Target: N-acetyltransferase from *Parvularcula marina*; the sequence may be a single domain of it.

Target sequence: MTGTSFAEKLAGTRIETDAGAYILLPARPDDAEFANGLLKQTMDNYVRATWDDEADIAAYYVRNAFEGRAEDTLVLYRQGKEGREPVGAVTAHAHLISDGEKAIDLGEIHLLPSVQGQGLGQAIISEIIAKAAPLPVTLMVLEANPARHLYERLGFIVDRPGEGDTAHRLHMIRR

Starting binder, a 63-residue minibinder: SNKGMDGPMRKYYQIYLAHLLKRIREEPDAEDYEDTKKEYEELLQFFKENAPDGYEEYMEEVQ

Modelled complex:
């Protein structure tokens, strides 16, 4: 019997807002173009605020590419009358933090501009927190990215600054 | 093979691989030389597996 990944626990999660109904489904290899495009669309301003050198910018995108995290990724779909439309991507997985404690890492959460501003990001993170319980949830956020304020409203605190390969990020944890 | 990697991602892989290769060639006495070579080789193999056309284009350019 194989263990269930955290992404599998999130699969099928439904979220409703005043603007629509949404569902998280496991990513497929064909989702790479969408996921990588979404990463660039949502993060490029923060990445270019953080790094000037093209090699550093390329390193960021290479290290966060869908292909390296596909098994832990879900695509968020907006439910429509004629089918589903991809509107976001979420990456989360179980890992060990210091002292060997188990935790859930929120790798990324990105939404198309068309579905931002309606509390959808908060709803998704709240579902992750609920399904992770009683395990803490960890994440890293670029210092230039204002998403830190959303995470703080949801109970995350800065654990420590990033160093080396995690430079320019903050490590945050919610217990 | 290339189905999951769009043009901007191919370009980022090619740019970063070229950067690592330049460091390998120009800084053989760097303290992180062996780490840089390891990263290059692992990333190159990953790129070959996930974007073989982009890999071939890269290898022709750097040969």
């Amino acid at each position: 019997m194989t263990g269930t990944s955290f992404a599998e626990k999130l699969a099928g999660t439904r979220i409703e807002t005043d603007a629509g109904a949404y569902i998280l489904l496991p990513a497929r290899p064909d989702d790479a173009e969408f996921a990588n495009g979404l990463l660039k669309q949502t993060m490029d301003n923060y990445v270019r605020a953080t790094w000037d050198d093209e090699a550093d910018i390329a390193a960021y995108y290479v290290r966060n590419a869908f292909e390296g995290r596909a098994e832990d990724t879900l695509v968020l779909y907006r439910q429509g009358k004629e089918g589903r439309e991809p509107v976001g991507a979420v990456t989360a997985h179980a890992h060990l933090i210091s002292d060997g404690e188990k935790a859930i890492d929120l790798g990324e959460i990105h939404l198309l501009p068309s579905v931002q501003g309606q509390g959808l990001g908060q709803a998704i993170i709240s579902e992750i927190i609920a399904k992770a319980a009683p395990l803490p949830v960890t994440l890293m956020v670029l210092e230039a990215n204002p998403a830190r304020h959303l995470y703080e409203r949801l109970g995350f605190i800065v654990d420590r600054p990033g160093e080396g390969d995690t430079a320019h990020r903050l490590h945050m944890i919610r217990r | 093979s290339n189905k999951g990697m769009d043009g901007p991602m191919r370009k980022y892989y090619q740019i970063y691989l070229a950067h690592l290769l330049k460091r390998i060639r120009e800084e053989p006495d760097a303290e992180d030389y062996e780490d840089t070579k390891k990263e290059y080789e692992e990333l190159l193999q990953f790129f070959k597996e996930n974007a073989p056309d982009g890999y071939e284009e890269y290898m022709e350019e750097v040969q």

Every structure, contact and outcome below is computed by a structure prediction model judging the interface, not measured in a laboratory.

## Trial 1: M9Q/Y12H/H19T

Three edits fall together on helix 1 of the binder. In the starting design, M9 packs against the target's N36, Y61 and A65. Y12 hydrogen-bonds to the target's K40 and lies against A58 and Y61, while H19 rests on A55. The edits make all three side chains polar and, at 9 and 12, remove a long nonpolar chain and a phenol ring.

This variant scores far below the starting design, which remains the best design so far. The model gives no reliable placement for Q9, H12 or T19, so their contacts cannot be read. A likely reason is the loss of nonpolar surface at 9 and 12, but the three edits cannot be separated here.

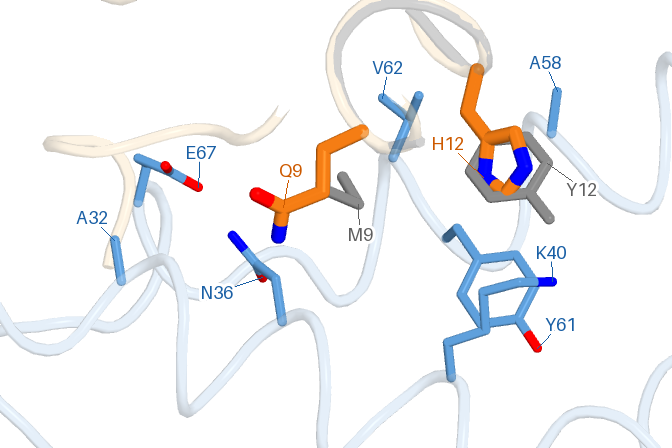
Close-up of M9Q and Y12H, with the variant laid onto the earlier design's pose: old side chains gray, new ones orange, and target residues blue, including N36, K40, A58 and Y61. Dashes in these pictures mark polar contacts in a single prediction; the text follows the consensus of the predictions, so the two can differ.

## Trial 2: H19L

This variant changes one of those positions alone. H19, on helix 1, packs on the target's A55; the edit swaps its polar aromatic ring for a branched, fully nonpolar chain.

Predicted binding is weaker, and H19 stays in the best design so far. L19 now only grazes A55. Nearby, the binder's I15 picks up contact with A55 but gives up its contact with E54. The poorer fit of L19 against A55 probably contributes, which suggests that added greasiness is no substitute for the contact histidine makes.

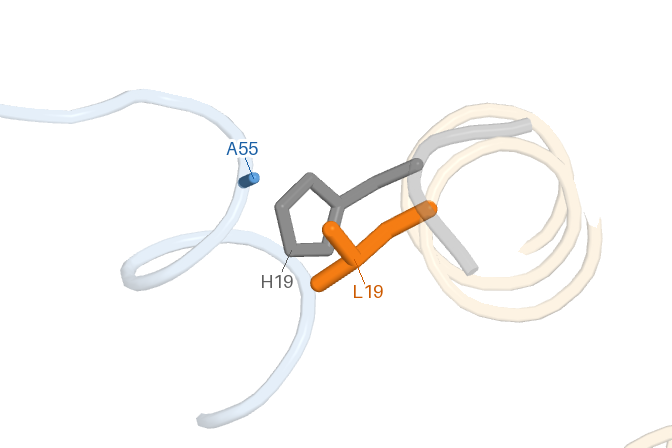
Close-up of H19L beside the target's A55.

## Trial 3: Y16S

Y16 sits mid-helix 1 and does two jobs: its ring packs on the target's A59 and V62, and it hydrogen-bonds to R63. Serine keeps a hydroxyl but has no ring and a much shorter side chain.

The variant is expected to be a much weaker binder, so Y16 is retained. The model no longer places the binder with any confidence, and S16 has no contacts that can be trusted. Since this is a single edit, the drop belongs to position 16. The inference is that the lost aromatic bulk leaves A59 and V62 without a nonpolar partner.

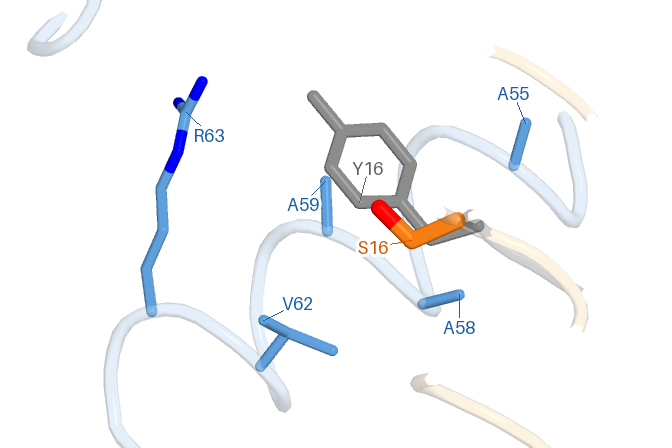
Close-up of Y16S near the target's A59, V62 and R63.

## Trial 4: M5Y/L43M

One edit is in the binder's N-terminal loop, the other on helix 2. M5 packs on the target's E67, and L43 packs on V62. Tyrosine brings a ring and a hydroxyl to position 5; methionine at 43 stays nonpolar but is more flexible than leucine.

The pair underperforms the best design so far in silico and is set aside. Yet Y5 still packs on E67, M43 still packs on V62, and the binder's Y12 even gains a hydrogen bond to the target's R48. The contacts do not explain the decline, nor do they show which edit causes it.

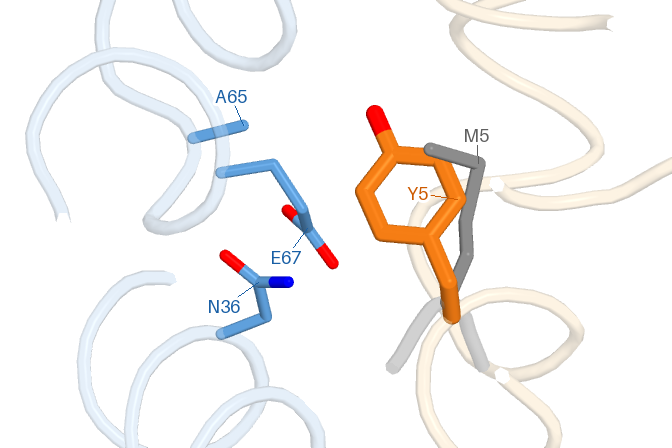
Close-up of M5Y near the target's N36, A65 and E67.

## Trial 5: K3R/D6N

Both edits lie in the N-terminal loop. K3 has no lasting contact with the target, and D6 makes only glancing contact with E33 and N36. The first edit keeps the positive charge; the second removes a negative one.

The score is essentially unchanged, and the best design so far stays as it is. R3 reaches nothing lasting, and N6 loses even the faint contacts of D6. The likely reason is simple: side chains that hardly meet the target have little to lose.

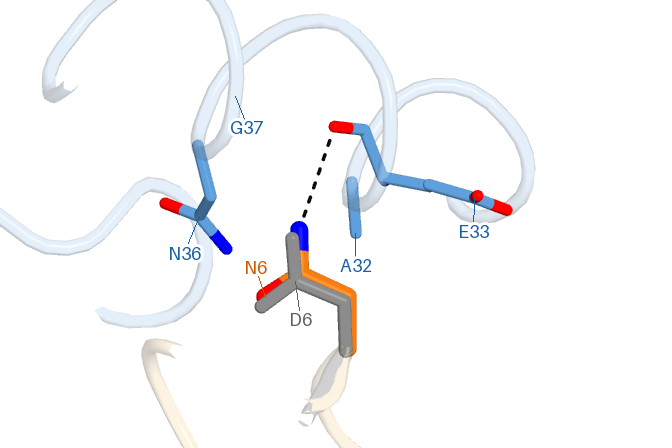
Close-up of D6N near the target's E33, N36 and G37.

## Trial 6: I15K

I15, on helix 1, packs on the target's E54 and A58. Lysine replaces its compact nonpolar side chain with a long, positively charged one, in reach of an acidic residue.

This variant scores far below the best design so far and is not carried forward. K15 does form a salt bridge with E54, but its packing on A58 is gone. One opposite-charge pair apparently does not repay the loss of a nonpolar side chain here, perhaps because a charged group is costly to place against a surface that includes alanine.

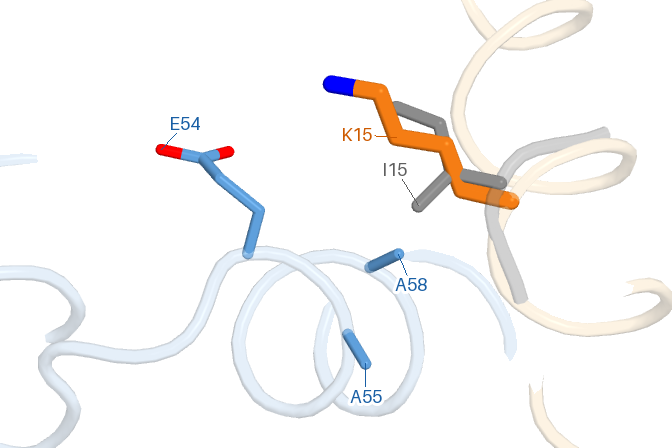
Close-up of I15K near the target's E54, A55 and A58.

## Trial 7: Y12R

Position 12 is now edited alone. Y12 hydrogen-bonds to the target's K40 and packs on A58 and Y61. Arginine is long enough to cover some of the same surface, but carries a positive charge.

Predicted binding is much weaker, and Y12 stays. R12 still packs on A58 and Y61, so contact is not what is missing. Instead, its charge now sits close to that of K40, and the binder's I15 loses its contact with E54. Repulsion between the two positive groups is a plausible reason.

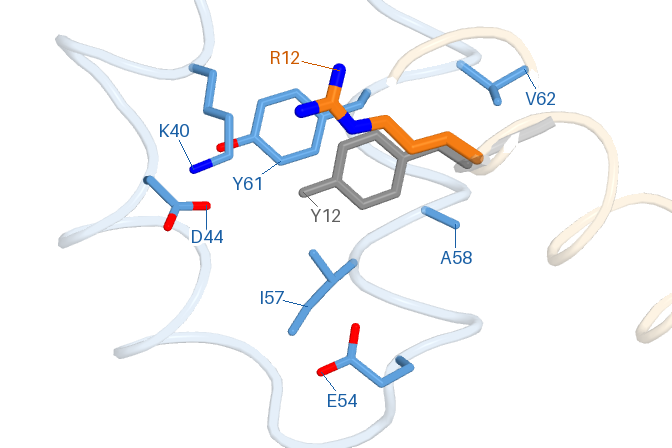
Close-up of Y12R near the target's K40, A58 and Y61.

## Trial 8: G4Q/M5Q/Y16G

Two loop edits join another at position 16. G4 lightly brushes the target's A32, E33, N36 and E67; M5 packs on E67; Y16 packs on A59 and V62 and hydrogen-bonds to R63. Glutamine adds polar bulk at 4 and polarity at 5, while glycine removes the side chain at 16 altogether.

The triple variant is expected to reduce affinity severely, and it is dropped. None of the three new residues has a dependable placement. Losing the tyrosine probably matters, as it does in Y16S, but the loop edits may add to the damage.

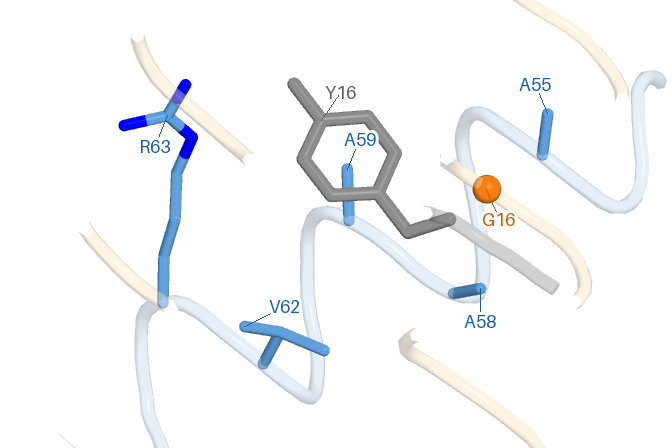
Close-up of Y16G near the target's A59, V62 and R63.

## Trial 9: E39Q

E39 is on helix 2, where it forms a salt bridge with the target's R63. Glutamine is nearly the same size and still polar, but has no charge.

The variant is level with the best design so far, which is kept unchanged. Q39 makes no lasting contact with the target, so the salt bridge vanishes at no visible cost. The inference is that this ion pair adds little to the predicted interface, perhaps because a charged pair gives back much of its gain when it gives up water.

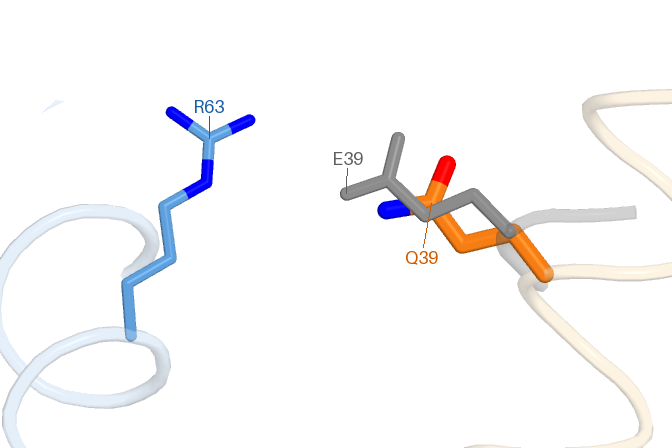
Close-up of E39Q beside the target's R63.

## Trial 10: P8E/Y12F

Both edits are on helix 1. P8 has no lasting contact with the target. Y12 hydrogen-bonds to K40 and packs on A58 and Y61. The first edit introduces a negative charge; the second removes only a hydroxyl and keeps the ring.

This variant outperforms its parent in silico and becomes the best design so far. E8 packs on K40 and forms a salt bridge with it, while F12 packs on K40, A58 and Y61. The binder's I15 loses its contact with E54. Opposite charges at E8 and K40 offer a sensible reason for the gain, but the two edits arrive together and neither can claim it.

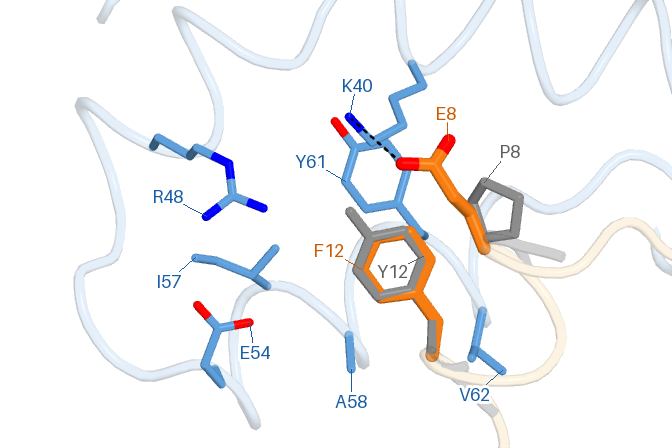
Close-up of P8E and Y12F near the target's K40, A58 and Y61.

## Trial 11: Y13F

Y13 is next along helix 1 and, in the current best design, packs on the target's V62. The edit again removes a hydroxyl and leaves the aromatic ring.

Predicted binding is stronger, and F13 is carried forward. F13 packs on both V62 and A65, and F46 on the binder's helix 2 gains contact with G68. A less polar ring suits the nonpolar side chains of V62 and A65, which may account for the improvement.

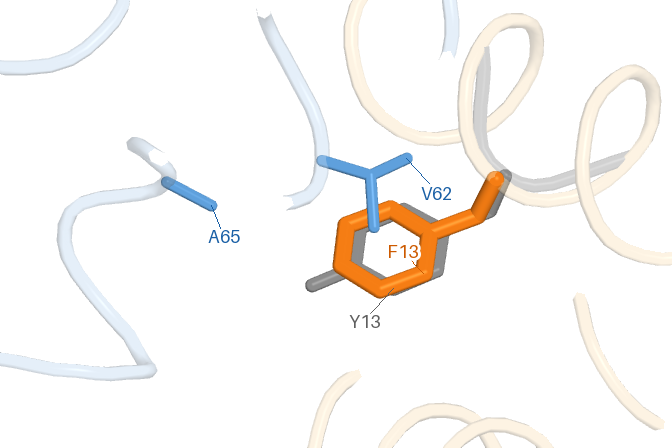
Close-up of Y13F near the target's V62 and A65.

## Trial 12: R10V/F13Y/F46Q

Two edits are on helix 1 and one on helix 2. R10 makes no lasting contact with the target. F13 packs on V62 and A65, and F46 packs on E67 and G68. The set replaces a charged residue with a nonpolar one, restores the tyrosine at 13, and turns a phenylalanine into a polar glutamine.

The variant scores above its parent and is the new best design so far. V10 still touches nothing lasting on the target, Y13 keeps both of its partners, and Q46 keeps E67 but leaves G68. The binder's F12 also gains contact with I57. Glutamine's polarity may suit the acidic E67 better than a phenyl ring does, but the gain belongs to the set, not to any one edit.

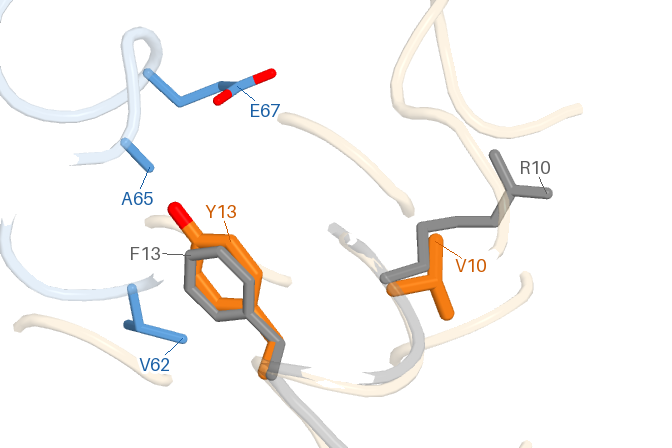
Close-up of R10V and F13Y near the target's V62, A65 and E67.

## Trial 13: Y16Q/E39D

In the current best design, Y16 packs on the target's A58, A59, V62 and R63 and hydrogen-bonds to R63, which E39 also meets through a salt bridge. Glutamine is polar and lacks a ring; aspartate keeps the charge of E39 on a shorter side chain.

The pair scores far below the best design so far and goes no further. Neither Q16 nor D39 is placed reliably. Loss of the ring at 16 is the likelier cause, given that Y16S alone does similar harm and E39Q alone does none, but this variant does not isolate it.

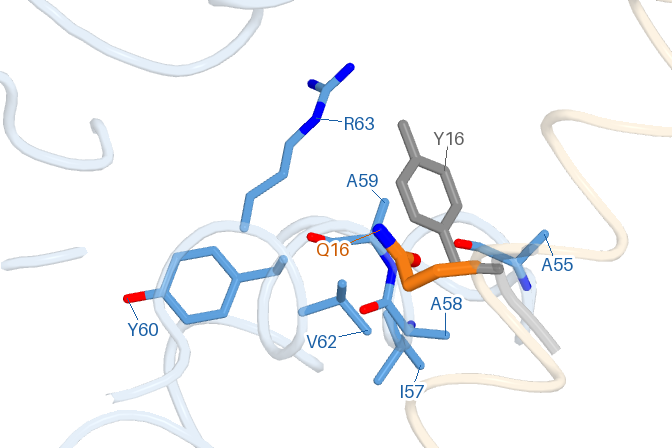
Close-up of Y16Q, with the variant laid onto the earlier design's pose, near the target's A58, A59, V62 and R63.

## Trial 14: Y16F

The same tyrosine is edited more gently. Y16 packs on A58, A59, V62 and R63 of the target and hydrogen-bonds to R63; phenylalanine retains the ring and drops the hydroxyl.

Little changes in the prediction, and Y16 remains in the best design so far. F16 keeps all four packing partners and loses only the hydrogen bond. Taken with the serine variant, this suggests that the aromatic ring does most of the work at 16 and the hydroxyl is optional.

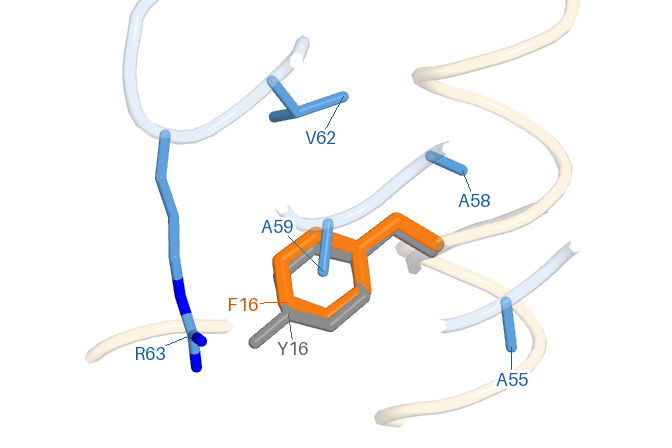
Close-up of Y16F near the target's A58, A59, V62 and R63.

## Trial 15: E8L/M9I/Y16D

All three edits are on helix 1. E8 packs on and forms a salt bridge with K40; M9 packs on N36, Y61 and A65; Y16 packs on A58, A59, V62 and R63 and hydrogen-bonds to R63. Leucine removes a charge, isoleucine swaps a flexible chain for a branched one, and aspartate puts a small charged group in place of a ring.

This variant is expected to be a far weaker binder, and it is discarded. The model finds no trustworthy position for any of the three. Aspartate's lack of an aromatic ring is a probable contributor, though the changes at 8 and 9 may also count.

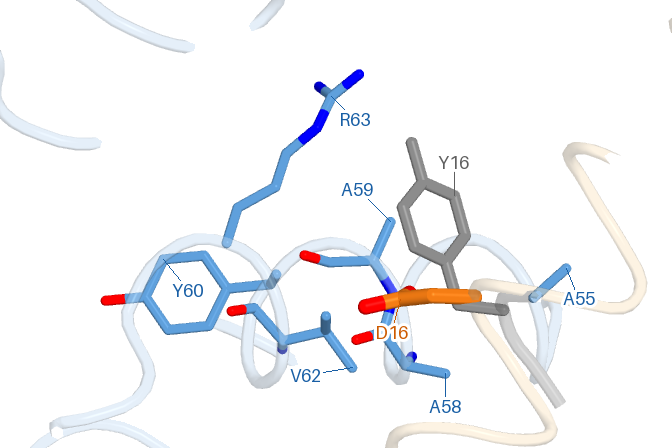
Close-up of Y16D, with the variant laid onto the earlier design's pose, near the target's A58, A59, V62 and R63.

## Trial 16: D6W

D6, in the N-terminal loop, has no lasting contact with the target in the current best design. Tryptophan replaces its small charged side chain with the largest aromatic one.

Predicted binding falls, and D6 stays. This happens although W6 packs on four target residues, E33, N36, G37 and K40. Meanwhile F12 on the binder gains K40 but loses I57. The contacts alone do not explain the result; they do show that more contact need not mean a better score.

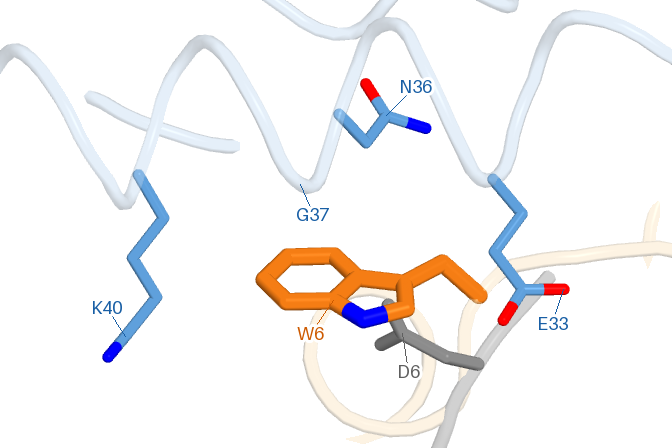
Close-up of D6W near the target's E33, N36, G37 and K40.

## Trial 17: F12Y

F12 packs on the target's I57, A58 and Y61. The edit puts back the hydroxyl that the starting design carries here, this time with E8 nearby.

The result is on a par with the best design so far, which is left as it is. Y12 keeps all three packing partners and adds a hydrogen bond to the target's R48. That bond brings no visible benefit, so the shared ring and its packing probably matter more than the hydroxyl.

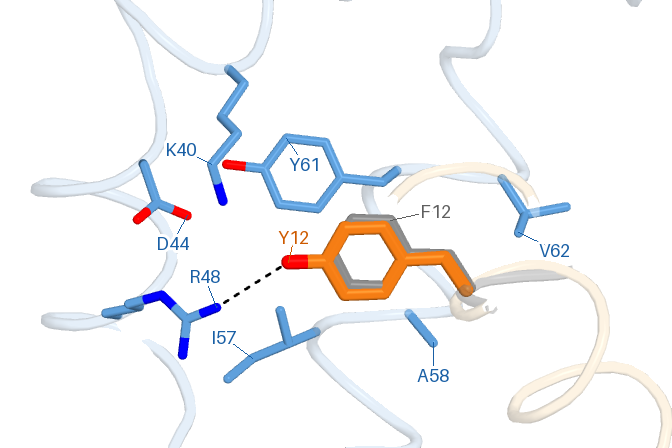
Close-up of F12Y near the target's R48, I57, A58 and Y61.

## Trial 18: F12L

The same residue, F12, with its packing on I57, A58 and Y61, now becomes leucine: still nonpolar, but smaller and without a ring.

Again the score barely moves, and F12 is kept. L12 holds on to A58 and Y61 but loses I57, and the binder's M9 loses its contact with Y61. The prediction seems to tolerate a nonaromatic side chain here as long as it is nonpolar.

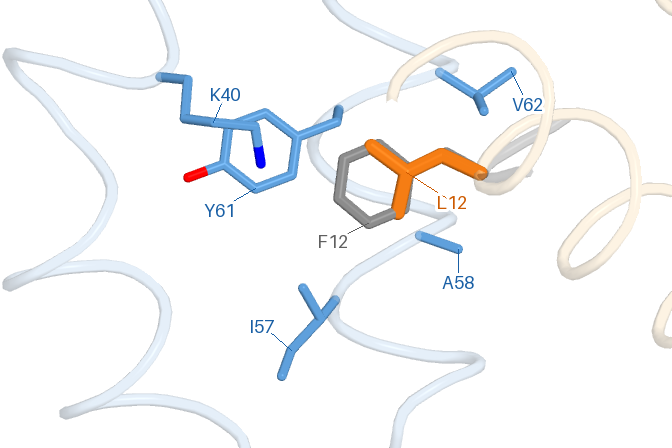
Close-up of F12L near the target's I57, A58 and Y61.

## Trial 19: N50R

N50, on helix 2, packs on the target's E67. Arginine is longer and brings a positive charge towards that acidic residue.

The variant underperforms in silico, and N50 is retained. R50 still packs on E67 and adds a salt bridge with it, so the listed contacts give no reason for the decline. As with I15K, a new ion pair does not guarantee a better prediction.

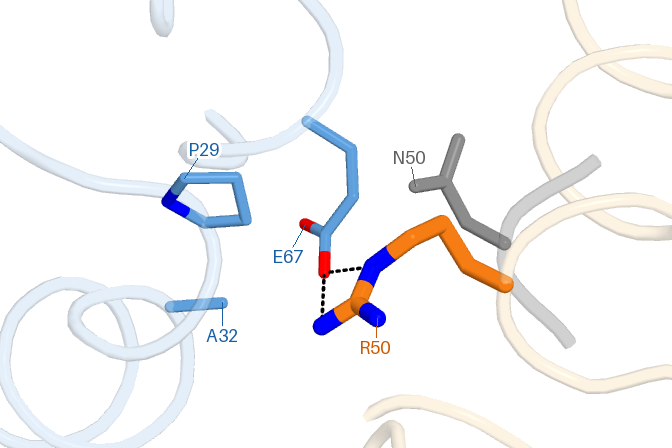
Close-up of N50R near the target's P29, A32 and E67.

## The final design

The best design overall is the one from trial 12. It differs from the start by P8E/R10V/Y12F/F46Q, with Y13 back in its original form, and its predicted binding is far stronger than that of the starting design.

Final binder: SNKGMDGEMVKFYQIYLAHLLKRIREEPDAEDYEDTKKEYEELLQQFKENAPDGYEEYMEEVQ

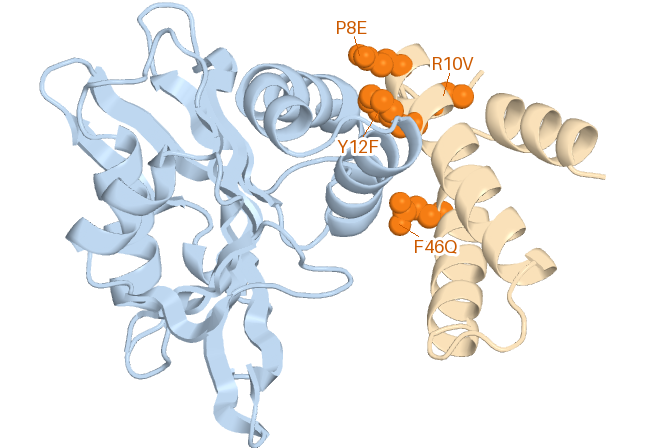
The whole final complex, with the target in pale blue, the binder in pale orange, and the side chains that differ from the start shown as orange spheres.

## What this target wants from a binder

The predictions favor a helix 1 that lays a mostly nonpolar face on the target. Position 16 needs an aromatic ring: tyrosine and phenylalanine score alike, serine alone is far worse, and glycine, glutamine and aspartate all appear in variants that fail badly. Position 12 needs a nonpolar or aromatic side chain, with phenylalanine, tyrosine and leucine about equal; a positive charge beside the target's K40 is best avoided. Position 15 favors isoleucine over lysine, even with E54 in reach. At 13, either aromatic residue can serve, and at 19 histidine is preferred to leucine.

Charge helps selectively. A glutamate at 8, facing K40, belongs to a winning pair, though its own share is unproven. The salt bridge from E39 to R63 looks dispensable, and arginine at 50 lowers the prediction despite pairing with E67. Glutamine at 46 is part of another successful set, so its value is likely but not isolated. M9 and M5 pack well as methionines, yet their replacements are tested only alongside other edits.

In the loop, a bulky tryptophan at 6 is disfavored. Overall, the predictions favor keeping the nonpolar contacts of helix 1 first, and adding charges or bulk only where they leave that packing undisturbed.